The surface that the binder covers on its target, a cytochrome c5 family protein from Spongiibacter, is built mostly from loops, with methionine, valine and proline side chains lying beside polar and charged ones. The binder is a nanobody of 116 residues. All structures and outcomes here are computed, with each effect judged by comparing predicted interfaces and none measured.

Target sequence: MKIWPIPVGVMLLWCAPFVGAETGKSGEEVYQAICQACHASGVGNAPVMGDPVAWSSRAEAGMEALYDHAINGLSDKGVMPPMGMCMQCSEEEVKAAVDYILEQSR

Starting nanobody: QVQLVESGGGLVQPRGSLRLSCAASGFTGPPVFMSWYRQAPGKEREMVSTILLAIGLTNYSDSVKGRFTISRDNAKNTVYLHMNSLKPEDTAVYYCNALALGLNPWGQGTQVTVSS

The two are predicted to dock like this:
């Protein structure tokens, strides 16, 4: 008497290694790395992520203005350093962080 | 009147060290950020390092990371740039900058020269 069955192969889900190119950081990754130091708590009169009133009023000037303030800095209504202190970020990575903050602040 | 005064620049041999100081005065409240920039002859001014004074968060350009350290003395409203392993490419005028609500003053600069 021959006993079947063939054991079902255990599919080991190999966790794919995290593919994180430092030059292609997502807006969330950039936010977590540095932007949250001010935008989570409001340091320097920074608008807090998740506050839709603060962010809707700033977005009224348009996305180009928000990107410009993040890239070039702002000192008038709050204190935002150029590139949000991220000296390793591209302008596109900083813009992606702005988009992330706005998505989280609807 | 708000004022930033840099000091500690000079001539140094390669692989040498220098400490720059920037004393802030005349501010109603402390600045939020203080930063070091540099400008080499014929080049655009570039940020070297910055610090968020309230919590001591720092960042550095890739060209100086691991060699330079920014530090603070909040009681004196002073920041320092500790420069180690200096290279001829670090030769520049170094400027202090402060960022506060409604104010973004610059210092006069201090010359750092690393002999070749």

Numbering runs sequentially along each chain and follows no antibody scheme. Each candidate is made from, and compared with, the working design, meaning the best so far. Mutations are always in the nanobody, and the residues they contact belong to the target.

The first candidate has histidine in place of Asn59, in CDR2, and serine in place of Leu103, in CDR3. Asn59 hydrogen-bonds to the target's Gln88 and the backbone of Met85, while Leu103 only grazes Ser75. The pair is predicted to bind more weakly and is dropped. No reliable pose emerges, but the histidine ring may be unable to reproduce the amide's hydrogen bonds.

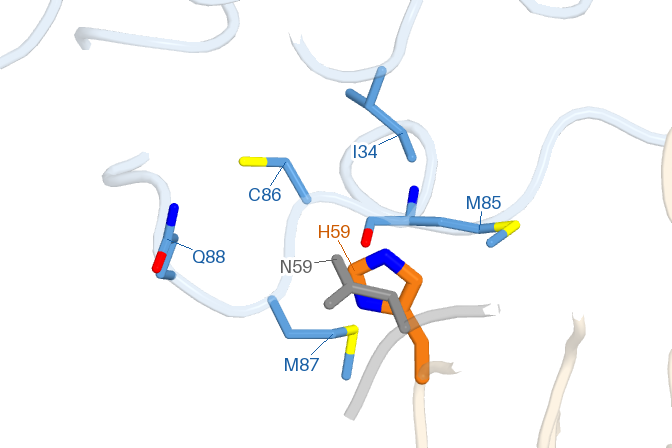
Histidine in place of Asn59 near Met85 and Gln88, with the old side chain gray, the new one orange and target residues blue. Only one of the repeated predictions is pictured each time, with dashes for its possible hydrogen bonds; the text counts only contacts that most of the models share.

Glycine in place of Ile55 (CDR2) is combined with glutamate in place of Leu101 (CDR3). Ile55 has no consistent target contact, and Leu101 rests against Lys77 and Gly78. This candidate scores below the working design, with an uncertain pose. A nearby lysine evidently does not ensure that an acid helps, though glycine could also be loosening CDR2.

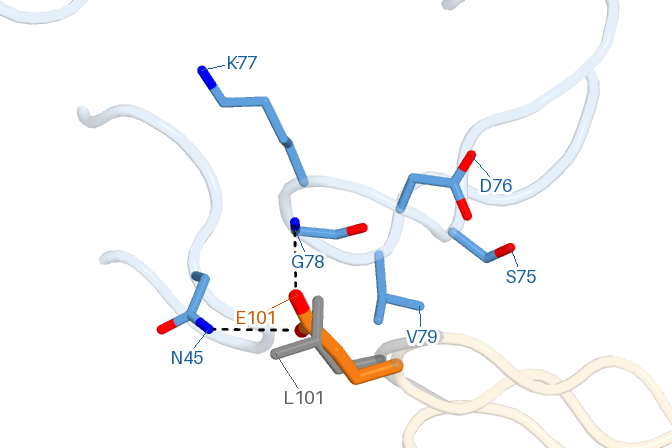
Glutamate in place of Leu101, with the target's Lys77, Gly78 and Val79.

Within CDR3, the next candidate puts tyrosine in place of Ala100 and phenylalanine in place of Leu103. Both original residues brush Ser75, and Ala100 also brushes Val79. The modelled interface deteriorates, and the nanobody cannot be placed with confidence. The added rings may disturb the loop that presents the contact residues on either side of position 100.

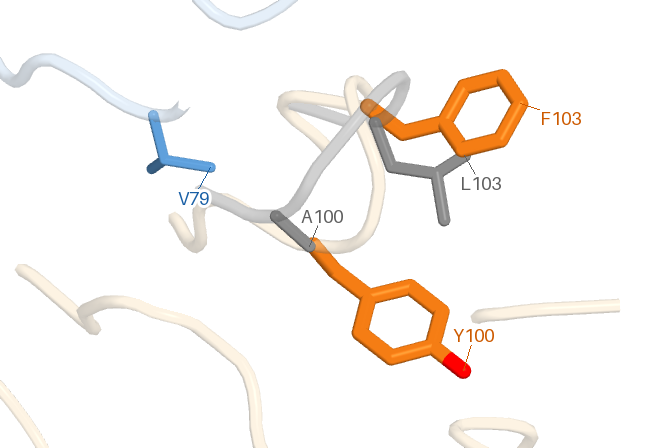
Tyrosine in place of Ala100 and phenylalanine in place of Leu103 near Val79, overlaid on the working design's pose.

Valine in place of Phe33, in CDR1, comes with tyrosine in place of Asn59. Phe33 lies across the target's Val79, Pro81 and Met85, and Asn59 supplies the hydrogen bonds described above. The candidate underperforms in silico and gives no dependable pose. Valine is probably too short to span that nonpolar patch, and tyrosine, like histidine, may fit poorly at 59.

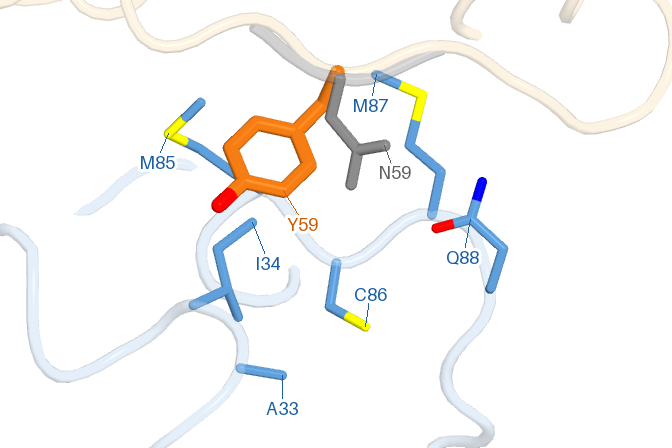
Tyrosine in place of Asn59, overlaid on the working design's pose beside Ile34, Met85 and Gln88.

Another candidate carries lysine in place of Phe33 and glutamine in place of Thr50, a CDR2 residue that sits against Met85 and Met87. Together they are predicted to destabilize the complex. The new contacts are unresolved, but burying a charge and an amide against methionine, valine and proline would likely cost hydration with little in return.

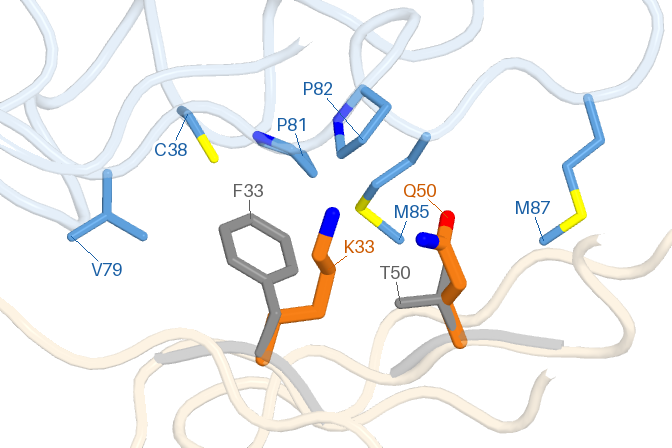
Lysine in place of Phe33 and glutamine in place of Thr50, overlaid on the working design's pose near Pro81, Met85 and Met87.

Serine in place of Thr50 is paired with valine in place of Leu99, the CDR3 residue that nestles against Ser75, Val79 and Pro81. The result scores below the working design and has no trustworthy pose. Each mutation removes a carbon from a packing side chain, so either could leave a gap.

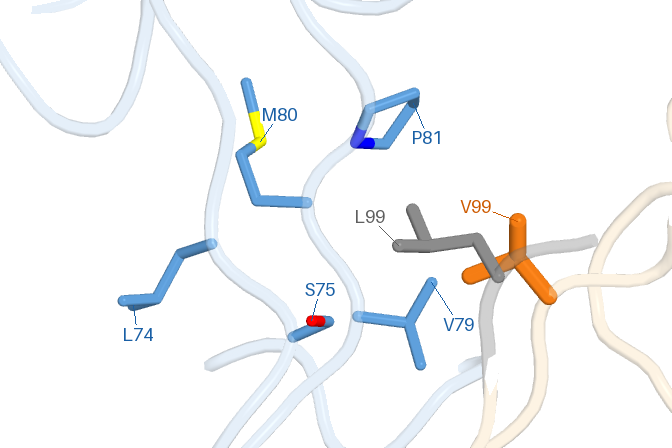
Valine in place of Leu99, with the target's Ser75, Val79 and Pro81.

Leucine in place of Phe33 accompanies tryptophan in place of Leu52, a CDR2 residue in contact with Val43. This combination is predicted to bind more weakly, and its position on the target is unclear. Both sites remain hydrophobic, which suggests that shape matters: leucine lacks the flat face of phenylalanine, and tryptophan may be too bulky beside Val43.

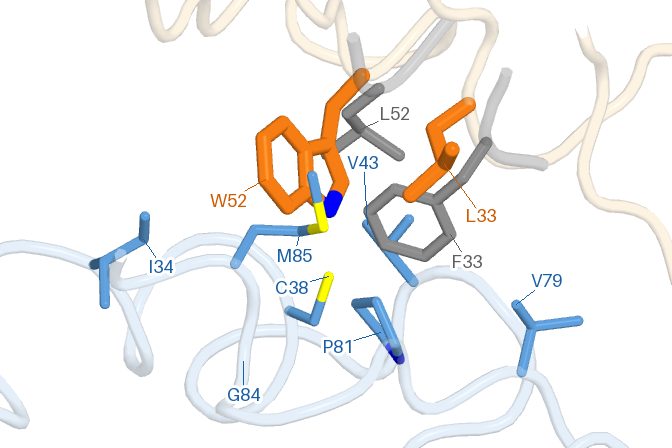
Tryptophan in place of Leu52 and leucine in place of Phe33, near Val43, Val79, Pro81 and Met85.

Asparagine in place of Leu99 and tyrosine in place of Leu101 alter the CDR3 leucines that meet the target between Ser75 and Pro81. The modelled interface deteriorates, leaving no credible pose. Asparagine resembles leucine in size but is polar, a plausible liability against Val79 and Pro81. The tyrosine's own effect cannot be separated.

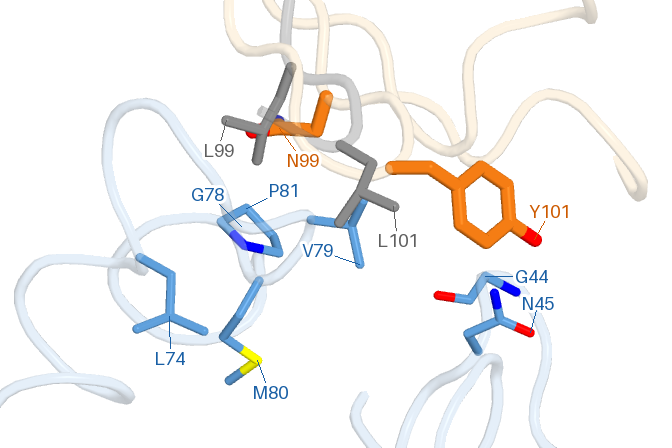
Tyrosine in place of Leu101 and asparagine in place of Leu99, near Gly78, Val79 and Pro81.

The following candidate has methionine in place of Val32 (CDR1) and tyrosine in place of Leu99. Val32 touches Gly44 and shares Val79 with Leu99. The pair underperforms in silico. Without a settled pose the cause is uncertain, although enlarging both side chains could crowd Val79.

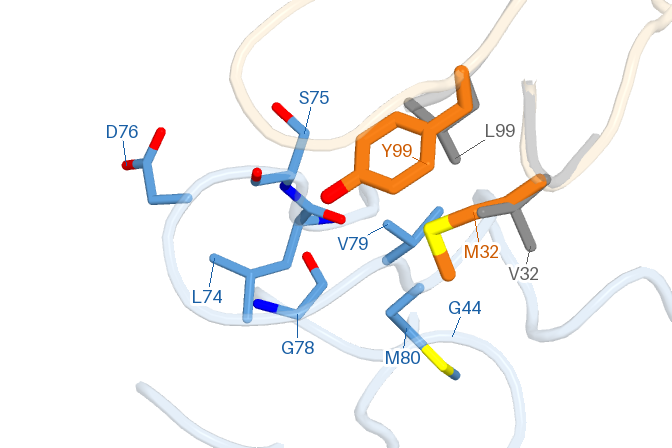
Tyrosine in place of Leu99 and methionine in place of Val32, overlaid on the working design's pose around Gly44, Ser75 and Val79.

Isoleucine in place of Leu99 is tested with phenylalanine in place of Leu103, changing both a close and a marginal neighbor of Ser75. The candidate scores below the working design, again without a firm pose. Isoleucine branches nearer the backbone and may fit less well, but phenylalanine at 103 also appeared in an earlier unfavorable pair and could be responsible.

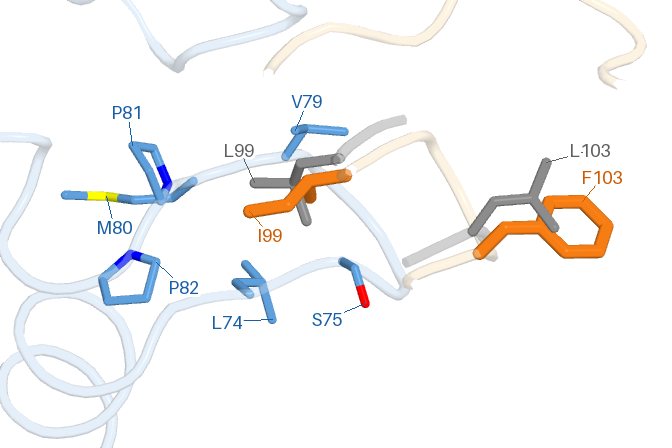
Isoleucine in place of Leu99 and phenylalanine in place of Leu103, near Ser75, Val79 and Pro81.

Glutamine in place of Phe33 and aspartate in place of Leu101 replace the ring lying on Val79, Pro81 and Met85 and the side chain lying on Lys77 and Gly78. The mutations are predicted to destabilize the complex, and no clear binding mode is found. Loss of nonpolar surface is a likely cause at either site.

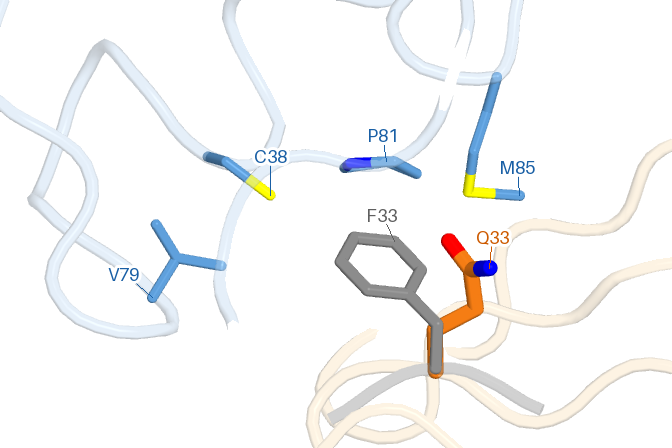
Glutamine in place of Phe33, with the target's Val79, Pro81 and Met85.

Arginine in place of Thr50, which faces Met85 and Met87, is joined by valine in place of Leu103, at the fringe of Ser75. The candidate is predicted to bind more weakly, so the starting sequence remains the working design. The pose is unreliable, but the methionines would offer arginine no countercharge.

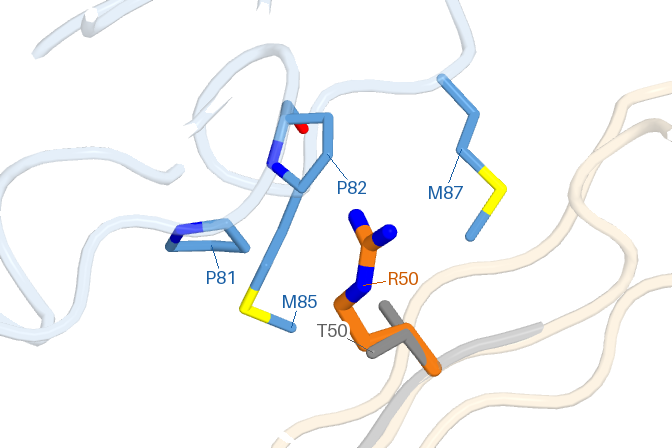
Arginine in place of Thr50, overlaid on the working design's pose near Pro81, Met85 and Met87.

Tryptophan in place of Thr50 comes with leucine in place of Thr58, a CDR2 residue that only skims the Met85 on which Thr50 rests. The candidate scores about level with the working design and is not kept. Trp50 contacts Ile34, Met85 and Met87 and hydrogen-bonds to the Met85 backbone, while Leu58 makes no lasting contact. The nanobody's framework Met47 gains contact with Met85, but its Leu57 and Asn59 lose their packing and hydrogen bond there. Gains and losses appear to cancel.

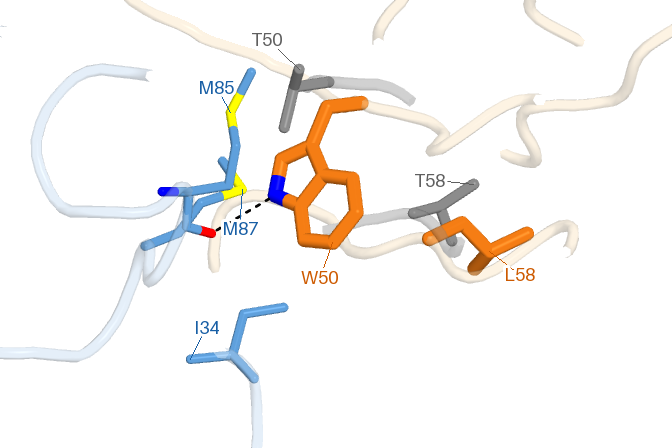
Tryptophan in place of Thr50 and leucine in place of Thr58, with Ile34, Met85 and Met87.

Glutamine in place of Asn59 is combined with arginine in place of Gly102, in CDR3. Asn59 bonds to Met85 and Gln88, and Gly102 forms a backbone-to-backbone hydrogen bond with Ser75. The modelled interface improves, and this becomes the working design. Gln59 trades those hydrogen bonds for packing against Ile34, Met85 and Met87, and Arg102 preserves the backbone bond. The nanobody's Leu52 now reaches Met85, while Thr50 loses Met87. A longer, flexible side chain may settle among the methionines better than the rings tried at 59, although neither mutation is tested alone.

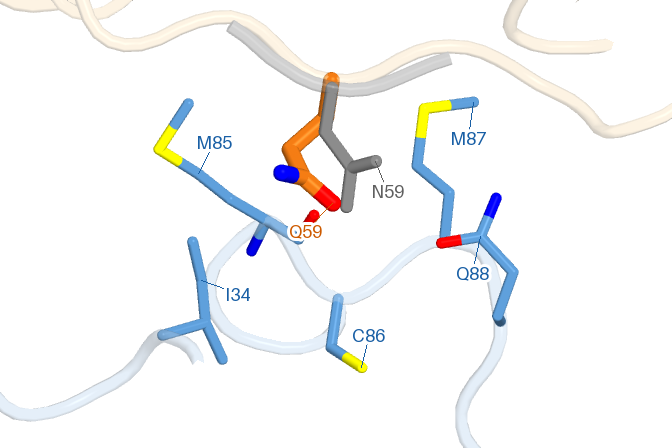
Glutamine in place of Asn59, with the target's Ile34, Met85, Met87 and Gln88.

On that background, valine in place of Thr50 is paired with valine in place of Ala54 (CDR2). Thr50 now contacts only Met85, and Ala54 has no regular partner. The candidate outperforms the working design in silico, and both mutations are carried forward. Val50 stays on Met85, and Val54 lightly touches Val43. Exchanging a hydroxyl for a methyl probably suits the methionine, though Val54 may contribute too.

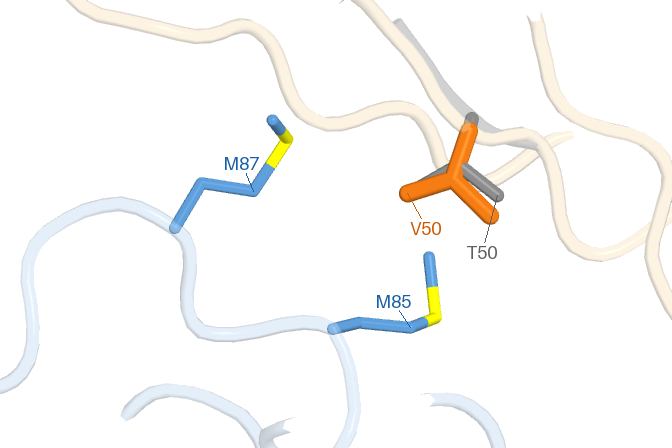
Valine in place of Thr50, with the target's Met85 and Met87.

Isoleucine in place of Val50, which lies against Met85, is combined with tyrosine in place of Leu101, which now touches Lys77, Gly78 and Val79. The candidate is predicted to bind more tightly and becomes the working design. Ile50 extends to Pro81 while keeping Met85, plausibly filling spare room, and Tyr101 contacts only Lys77. Credit cannot be divided, but the earlier setback with Tyr101 may have come from the accompanying Asn99.

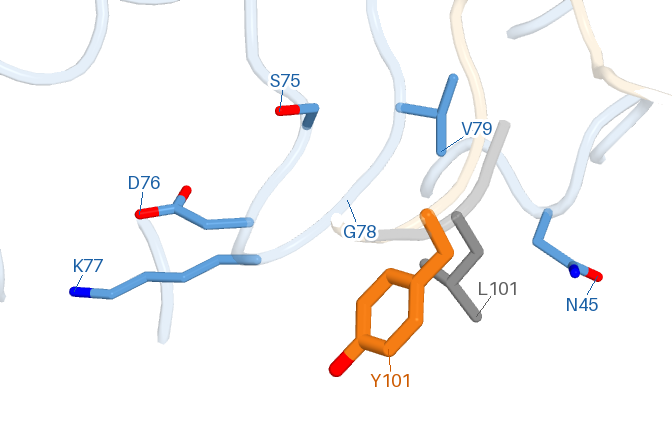
Tyrosine in place of Leu101, with the target's Lys77, Gly78 and Val79.

This last design is the best overall, scoring far above the start with a confidently modelled interface. It differs by Ile50, Val54, Gln59, Tyr101 and Arg102.

Final nanobody: QVQLVESGGGLVQPRGSLRLSCAASGFTGPPVFMSWYRQAPGKEREMVSIILLVIGLTQYSDSVKGRFTISRDNAKNTVYLHMNSLKPEDTAVYYCNALAYRLNPWGQGTQVTVSS

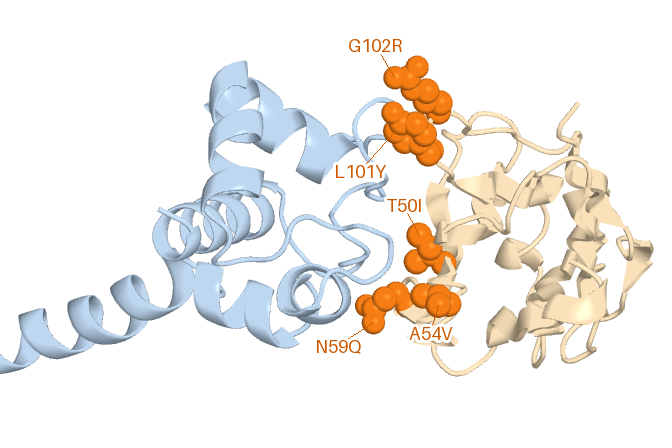
The final complex, with the target pale blue, the nanobody pale orange and side chains that differ from the start as orange spheres.

The predictions favor close nonpolar packing on the target's Val79, Pro81, Met85 and Met87. On the nanobody, this means keeping the ring of Phe33 and the shape of Leu99, since every candidate altering either scores lower, though always with a second mutation present. Position 50 does best with a medium, branched hydrocarbon such as isoleucine, and position 59 with glutamine. Val32, Met47, Leu52 and Leu57 complete the packing. At the edges, the final model has Tyr101 against the target's Lys77, Arg102 against Asp76 with a backbone bond to Ser75, and the framework's Tyr60 backbone and Asp62 hydrogen-bonded to Gln88. With the same caveat about paired mutations, the predictions disfavor smaller or polar residues at 33, serine, glutamine or arginine at 50, rings at 59, acids at 101 and replacement of Leu103.